The target is a DUF2267 domain-containing protein from Micromonosporaceae.

Target sequence: MTDRTAYLELIRELAKGDAEAYRQRCEQLDEKGWDELGLVVGAAFFLAAQQRQMTFPDETSIIRFVAEARGEMAGTRFDLDPKVAEKLIAATTTGDTSELDDLDPNLIIESELLLLWRLLRPLSDDEMSRFLAEVDSLAEQWAVEE

Starting minibinder sequence: MTKEEVEKYIKGLEKKKSPSRFGAFMFFLLIIPPDFKITEEQLDRLFDVMEEYNGDSPIFGEFTEEDYEYLKKYVV

Co-folded model of the target and the binder:
């Protein structure tokens, strides 16, 4: 029974664009610790990408999605590495994470957060709350399996 | 955001007790409307925050000269 509320709310606030809440949440996590960030963000990304699986029937669709995400970030300081993003999405459809083993864990988390920002924006408040409950459940499951 | 809200946000970033706030600000720039504006004085203060906290945030904590040039887009 691990309290993951701060990480789940960070994701909600990121997706909603609530800058002040997001800033305050980062302050809270500085005090609480960031130890489970990768677990929770990874679980969120896995579920979000799987819920969009109809849009990823082949490699071409993944490449197109990543190109569109990068186009939306154009002119900002953020640069989503296209190969990292493609590998992350492919891993959610295949279940094979072997191509991620050599990547910097921080690069993985940051790439997942940028993709989550795009993936979660269409969700209603009710859909978001149900999604985050599923993330919490999956993160707990993964934490036990480790 | 209002001018008062911008100033309050920057003051929050200048606190030394929360190094991840700089990474949060950098991510905030991705999601805010294009009408976000700062003064040259506020840009200088953000640069000081950047120099103090660069590399300290667990996410989006790396800051470069290119990021400083990017922030100039918001200066009135």
């Amino acid at each position: 029974m691990t309290d993951r509320t701060a990480y789940l709310e960070l994701i909600r606030e990121l997706a909603k664009g609530d800058a002040e809440a997001y800033r305050q949440r980062c302050e809270q996590l500085d005090e609480k610790g960031w130890d489970e960030l990768g677990l929770v963000v990874g679980a969120a990304f896995f579920l979000a990408a799987q819920q969009r699986q109809m849009t990823f029937p082949d490699e071409t669709s993944i490449i197109r999605f990543v190109a569109e995400a990068r186009g939306e970030m154009a002119g900002t300081r953020f640069d989503l590495d296209p190969k990292v993003a493609e590998k992350l999405i492919a891993a959610t459809t295949t279940g094979d994470t072997s191509e991620l083993d050599d990547l910097d864990p921080n690069l993985i988390i940051e790439s997942e957060l940028l993709l989550l920002w795009r993936l979660l924006r269409p969700l209603s408040d009710d859909e978001m709350s149900r999604f985050l409950a599923e993330v919490d459940s999956l993160a707990e499951q993964w934490a036990v399996e480790e | 955001m209002t001018k008062e809200e911008v100033e309050k946000y920057i003051k929050g970033l200048e606190k030394k007790k929360s190094p991840s706030r700089f990474g949060a600000f950098m991510f905030f720039l991705l999601i805010i409307p294009p009408d976000f504006k700062i003064t040259e004085e506020q840009l200088d203060r953000l640069f000081d925050v950047m120099e103090e906290y660069n590399g300290d945030s667990p996410i989006f904590g790396e800051f470069t000269e290119e990021d400083y040039e990017y922030l100039k887009k918001y200066v009135v």

All structures, and the effects inferred by comparing them, are computed rather than measured.

If Phe60→Arg is introduced into the binder, binding is predicted to be impaired. Phe60 rests against target Phe78, Glu110, Leu113 and Leu114, and its backbone hydrogen-bonds to Glu110. The arginine design cannot be placed reliably, perhaps because a charge suits this largely nonpolar patch poorly. The starting sequence remains the parent, the design on which substitutions are made and against which they are judged.

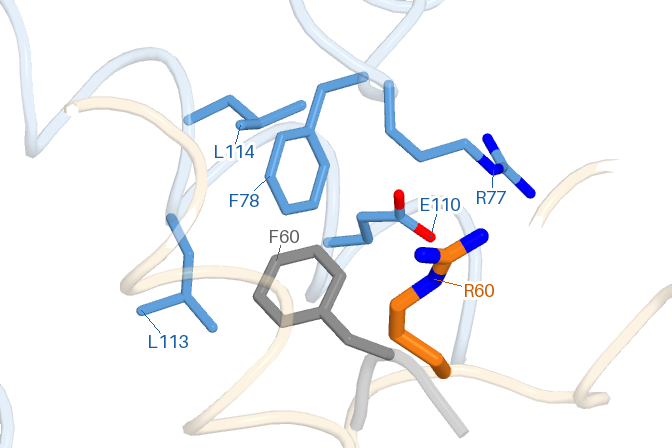
Phe60→Arg near target Phe78, Glu110, Leu113 and Leu114, with the old side chain gray, the new one orange and target residues blue. These views use one predicted model apiece and draw its polar contacts as dashes; the text counts only contacts that most of the models share.

Against the target, Lys16→Ser/Ile31→Val makes for a better predicted binder. Loop residue Lys16 has no stable partner, whereas Ser16 hydrogen-bonds to target Glu27. The shorter Val31 keeps contact with target Gly17 but gives up Trp117. The new hydrogen bond may explain the gain, although neither substitution is tested alone. This design becomes the parent.

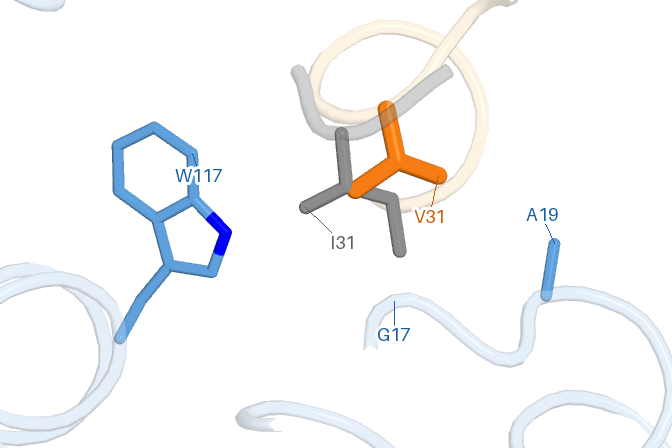
Ile31→Val beside target Gly17, Ala19 and Trp117.

As far as modelled binding goes, Leu30→His is detrimental. Leu30, in the binder's second helix, lies against target Phe78 and Trp117, and with histidine no dependable binding mode emerges. These aromatic rings probably favor a hydrocarbon neighbor over a polar imidazole. The parent is kept.

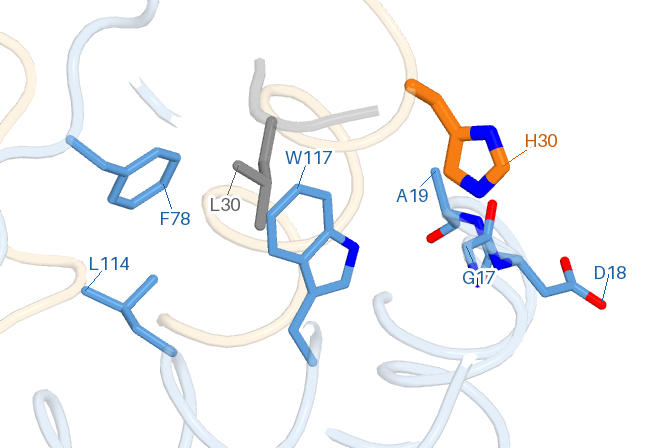
Leu30→His, overlaid on the parent's pose, near target Phe78, Leu114 and Trp117.

If Phe28→Tyr/Phe60→Ile is made, binding is expected to be poorer. In the second helix, Tyr28 only grazes target Ala19, against which Phe28 sits. Ile60 retains target Phe78 but loses Glu110, Leu113 and Leu114, and the binder shifts position. This suggests that the ring at 60 is an anchor, though Tyr28 may share responsibility. Neither substitution is retained.

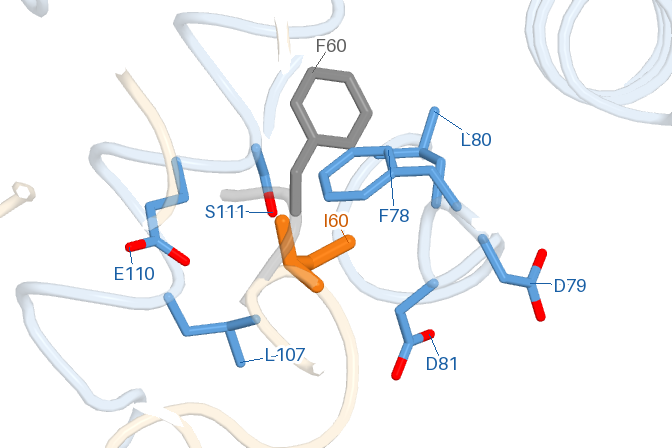
Phe60→Ile, with the parent overlaid on the new pose, near target Phe78, Leu107 and Glu110.

Met26→Lys/Thr64→Asp greatly improves predicted affinity. Asp64 replaces a loop threonine that lacks a lasting contact and forms a salt bridge with target Arg77, as binder Glu66 now does too. Lys26, in the second helix, keeps methionine's contact with target Arg77 and adds Phe78, but brings like charges together. The salt bridges plausibly outweigh that repulsion, though the two effects are not separated. Both substitutions enter the parent.

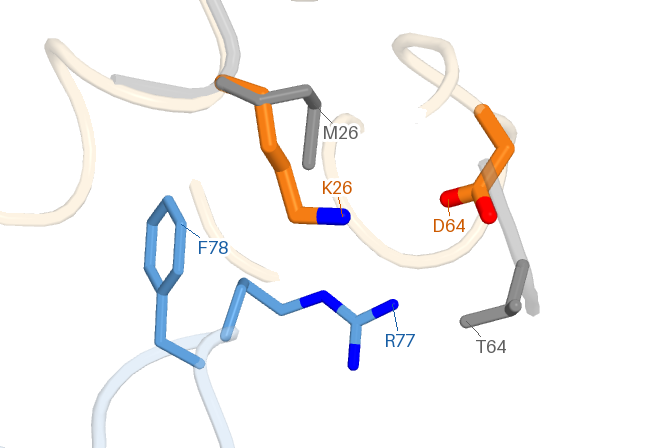
Met26→Lys/Thr64→Asp beside target Arg77 and Phe78.

If Tyr9→Phe is introduced, the computed verdict is essentially no change. Either ring, projecting from the first helix, lies against target Ala19, Glu20 and Arg23, so the hydroxyl appears dispensable. The parent keeps Tyr9.

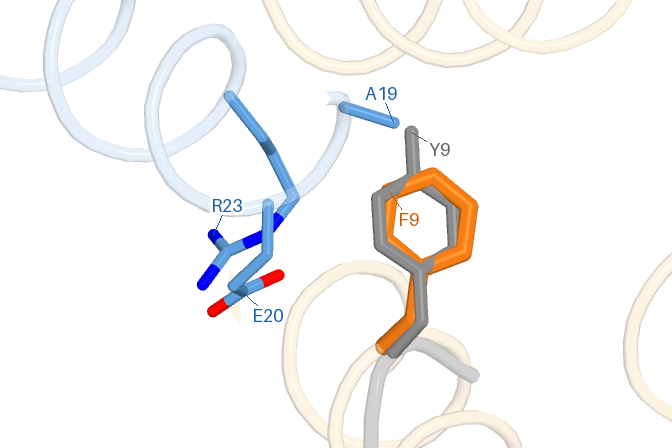
Tyr9→Phe beside target Ala19, Glu20 and Arg23.

Glu62→Asn makes for a better binder in the predictions. Neither residue at this loop position engages the target consistently. Elsewhere, binder Ser18 trades its hydrogen bond to target Asp30 for simple packing, and binder Ile59 loses target Leu113. These contacts do not explain the gain. Asn62 is carried forward.

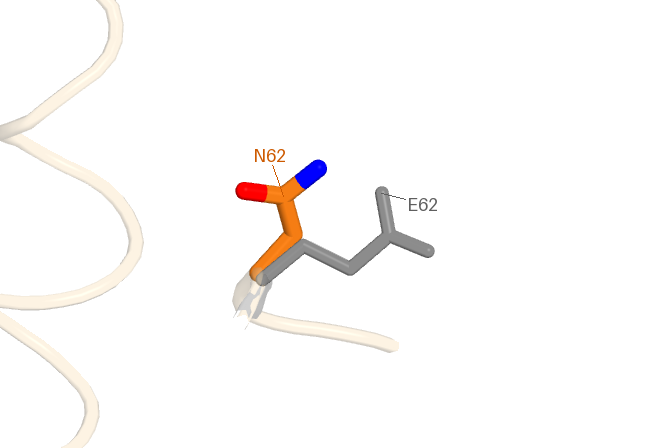
Glu62→Asn, with no target residue close enough to be drawn.

For predicted binding, Phe27→Met/Glu66→Arg is strongly detrimental. Met27, in the second helix, keeps target Leu14 and Tyr22 while exchanging Gly17 for Phe78. In the fourth helix, Arg66 replaces a salt bridge to target Arg77 with a close approach of positive charges. Repulsion and loss of the ring could both contribute, and the parent stands.

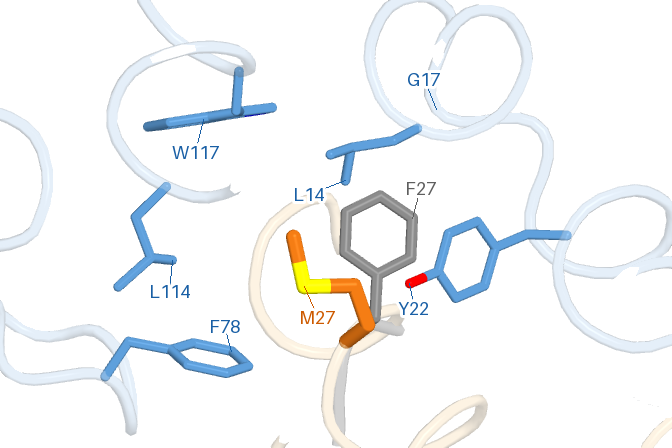
Phe27→Met among target Leu14, Gly17, Tyr22 and Phe78.

If Tyr70→Phe is made, modelled binding is poorer. The ring, in the fourth helix, still meets target Thr76 and Arg77, but the hydrogen bond to the backbone of target Gly75 disappears. Unlike the hydroxyl of binder Tyr9, this one has a partner across the interface and seems to matter. Tyr70 stays.

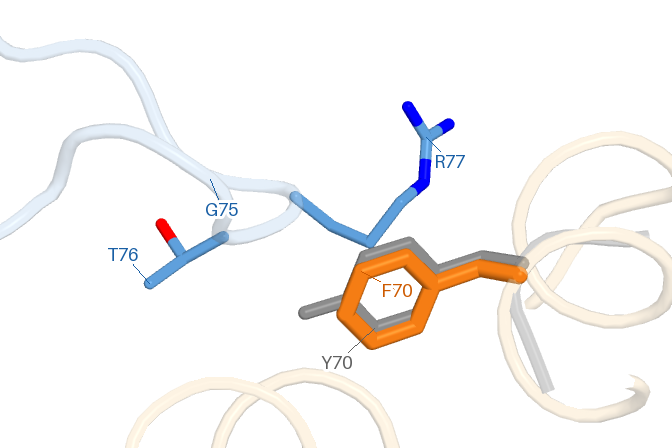
Tyr70→Phe beside target Gly75, Thr76 and Arg77.

Pro34→Lys weakens predicted affinity. Neither side chain makes a persistent contact with the target, so the interface offers no clear explanation. Proline restricts the backbone and may help hold this binder loop in shape. The parent is unchanged.

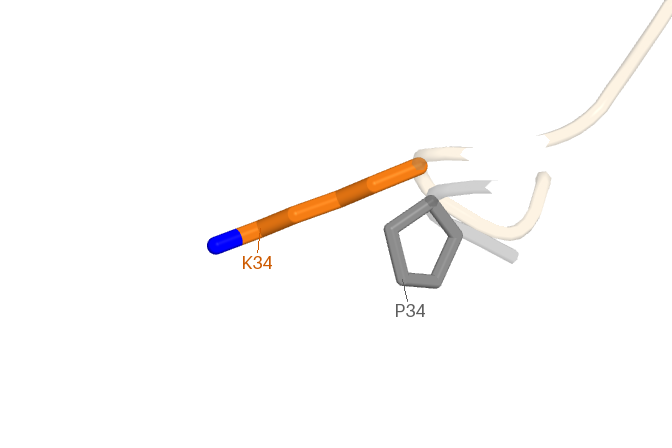
Pro34→Lys, with no target residue near enough to show.

If Ala24→Ser/Val31→Glu is introduced, the prediction is severe impairment. Ser24, in the second helix, touches target Tyr22 and Arg23 as alanine does. Glu31 leaves target Gly17 to lie against Trp117 and hydrogen-bond to it. That bond may not repay the cost of stripping water from polar groups, but the loss cannot be assigned to either substitution. Both are dropped.

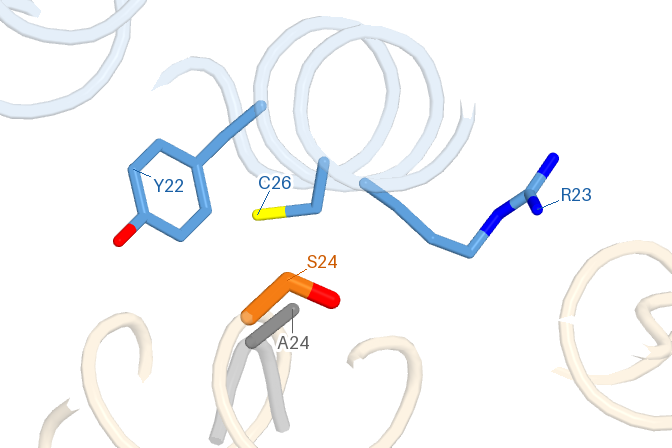
Ala24→Ser beside target Tyr22, Arg23 and Cys26.

Against the target, Phe27→Ser makes for a much worse predicted binder. Phe27 spans target Leu14, Gly17 and Tyr22, whereas serine reaches only Tyr22, to which it hydrogen-bonds. A small polar group apparently cannot replace the ring's broad nonpolar surface. The parent keeps Phe27.

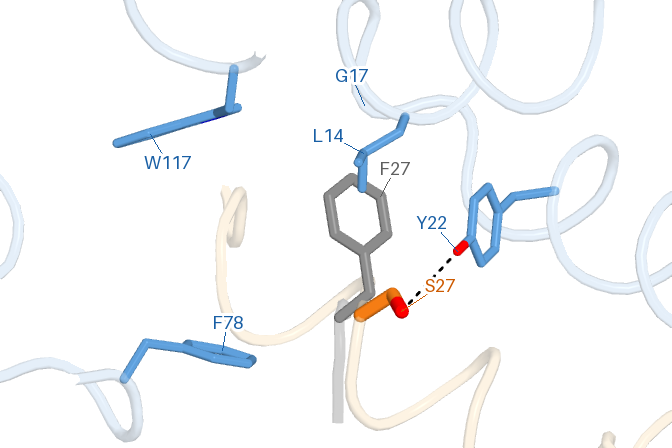
Phe27→Ser among target Leu14, Gly17 and Tyr22.

As far as computed binding goes, Ser20→Ile/Lys73→His is highly detrimental. Ser20, in the second helix, hydrogen-bonds to target Asp30 and the backbone of Cys26; isoleucine forfeits these bonds and leans on target Trp34. In the fourth helix, His73 loses only a glancing contact with target Gly75. Position 20 is thus the likelier cause, though it is not isolated. Neither change is kept.

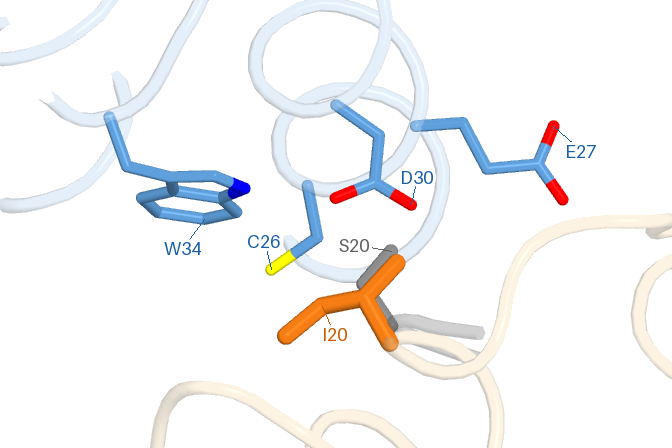
Ser20→Ile near target Cys26, Glu27, Asp30 and Trp34.

If Gly12→Glu/Phe27→Trp is made, binding is expected to be far poorer. In the first helix, Glu12 forms a salt bridge with target Arg23, which glycine hardly reaches, while binder Leu13 loses that arginine. Trp27 keeps target Leu14 and Tyr22, drops Gly17 and adds Phe78, Leu114 and Trp117. The added contacts do not account for the decline, although crowding by the larger ring is possible. The parent is retained.

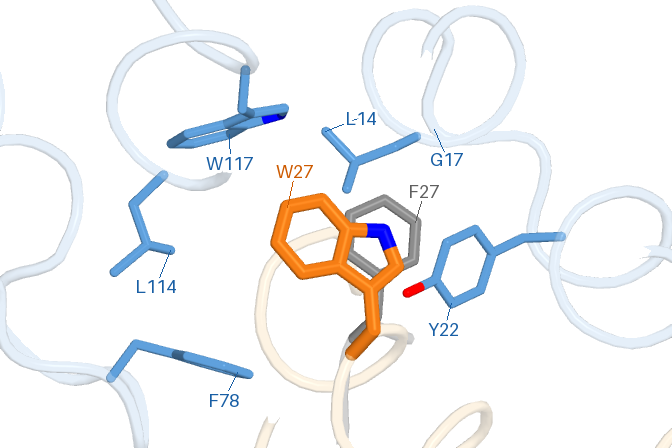
Phe27→Trp among target Leu14, Tyr22, Phe78, Leu114 and Trp117.

Glu66→Phe sharply weakens predicted affinity. The salt bridge to target Arg77 vanishes, and the ring merely brushes that residue. Because this substitution stands alone, it supports a need for negative charge here, consistent with the earlier Arg66 design. Glu66 remains.

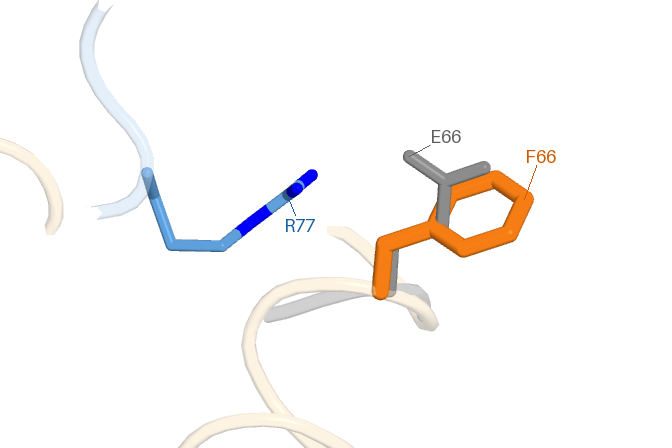
Glu66→Phe beside target Arg77.

If Pro58→Phe is introduced, modelled binding is greatly impaired. Phenylalanine preserves this loop's contact with target Trp34 and adds Leu37, but binder Ser20 loses its hydrogen bond to the backbone of target Cys26. The loop shape imposed by proline may matter more than extra nonpolar surface. The parent keeps Pro58.

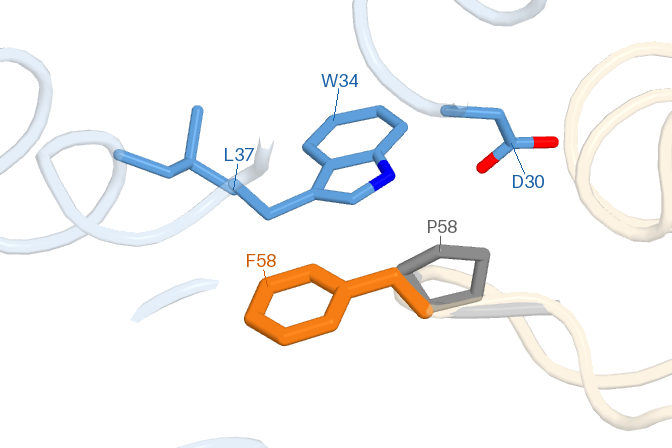
Pro58→Phe near target Asp30, Trp34 and Leu37.

Ile59→Thr makes for a better predicted binder. Ile59, in the same loop, touches only target Trp34; threonine also reaches Leu37 and Leu113 and hydrogen-bonds to Tyr22. Its methyl and hydroxyl seem suited to a nonpolar site containing a polar partner. Binder Ser20 again loses its bond to target Cys26, so that bond appears not to be essential. This design becomes the parent.

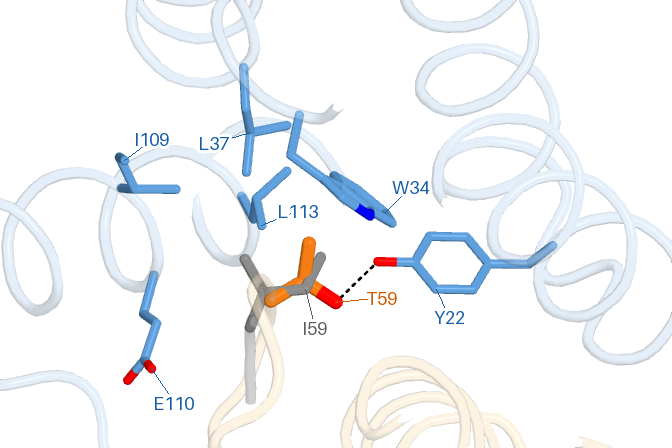
Ile59→Thr among target Tyr22, Trp34, Leu37 and Leu113.

For computed binding, Leu29→Gln/Thr59→Met is strongly detrimental. Gln29, in the second helix, contacts target Arg77 as leucine does. Met59 retains only target Leu37, losing Trp34, Leu113 and the hydrogen bond to Tyr22, while binder Phe27 loses target Gly17 and Ala19. The contacts point toward position 59 without excluding a cost from Gln29. Neither substitution is adopted.

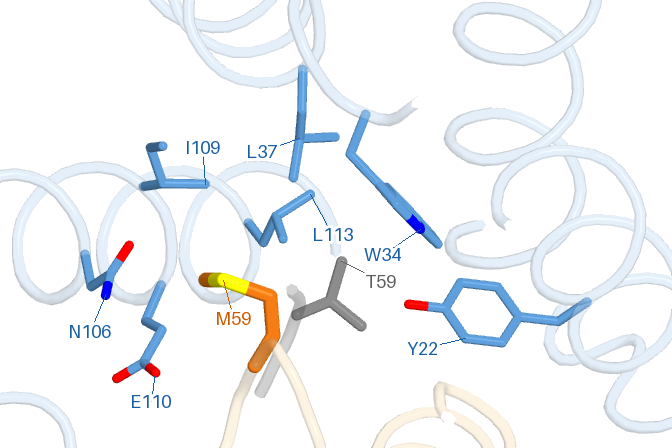
Thr59→Met among target Tyr22, Trp34, Leu37 and Leu113.

The best design overall carries Lys16→Ser/Met26→Lys/Ile31→Val/Ile59→Thr/Glu62→Asn/Thr64→Asp. It has a confidently modelled interface and is predicted to bind far better than the starting sequence.

Final sequence: MTKEEVEKYIKGLEKSKSPSRFGAFKFFLLVIPPDFKITEEQLDRLFDVMEEYNGDSPTFGNFDEEDYEYLKKYVV

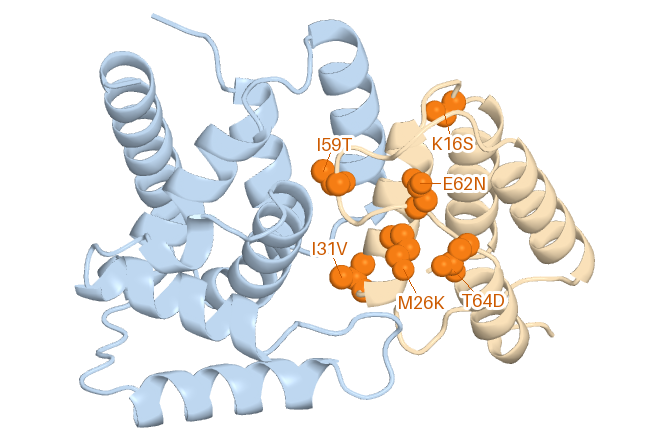
The final complex, with the target pale blue, the binder pale orange and side chains that differ from the start as orange spheres.

The predictions favor a nonpolar center of binder Phe27, Leu30 and Phe60, covering target Leu14, Tyr22, Phe78, Leu113, Leu114 and Trp117. Beside it, they favor acidic side chains at binder positions 64, 66 and 67 around target Arg77. Hydroxyls appear useful where they have partners: binder Ser18 and Ser20 with target Asp30, binder Thr59 with target Tyr22, and binder Tyr70 with the backbone of target Gly75. Binder prolines 34 and 58 and Asn62 are preferred for reasons the contacts leave open, while position 9 accepts tyrosine or phenylalanine. The predictions disfavor polar or charged replacements in the nonpolar center, removal of the acid at 66, and extra bulk at 58 and possibly 27, even when the larger side chain touches more of the target.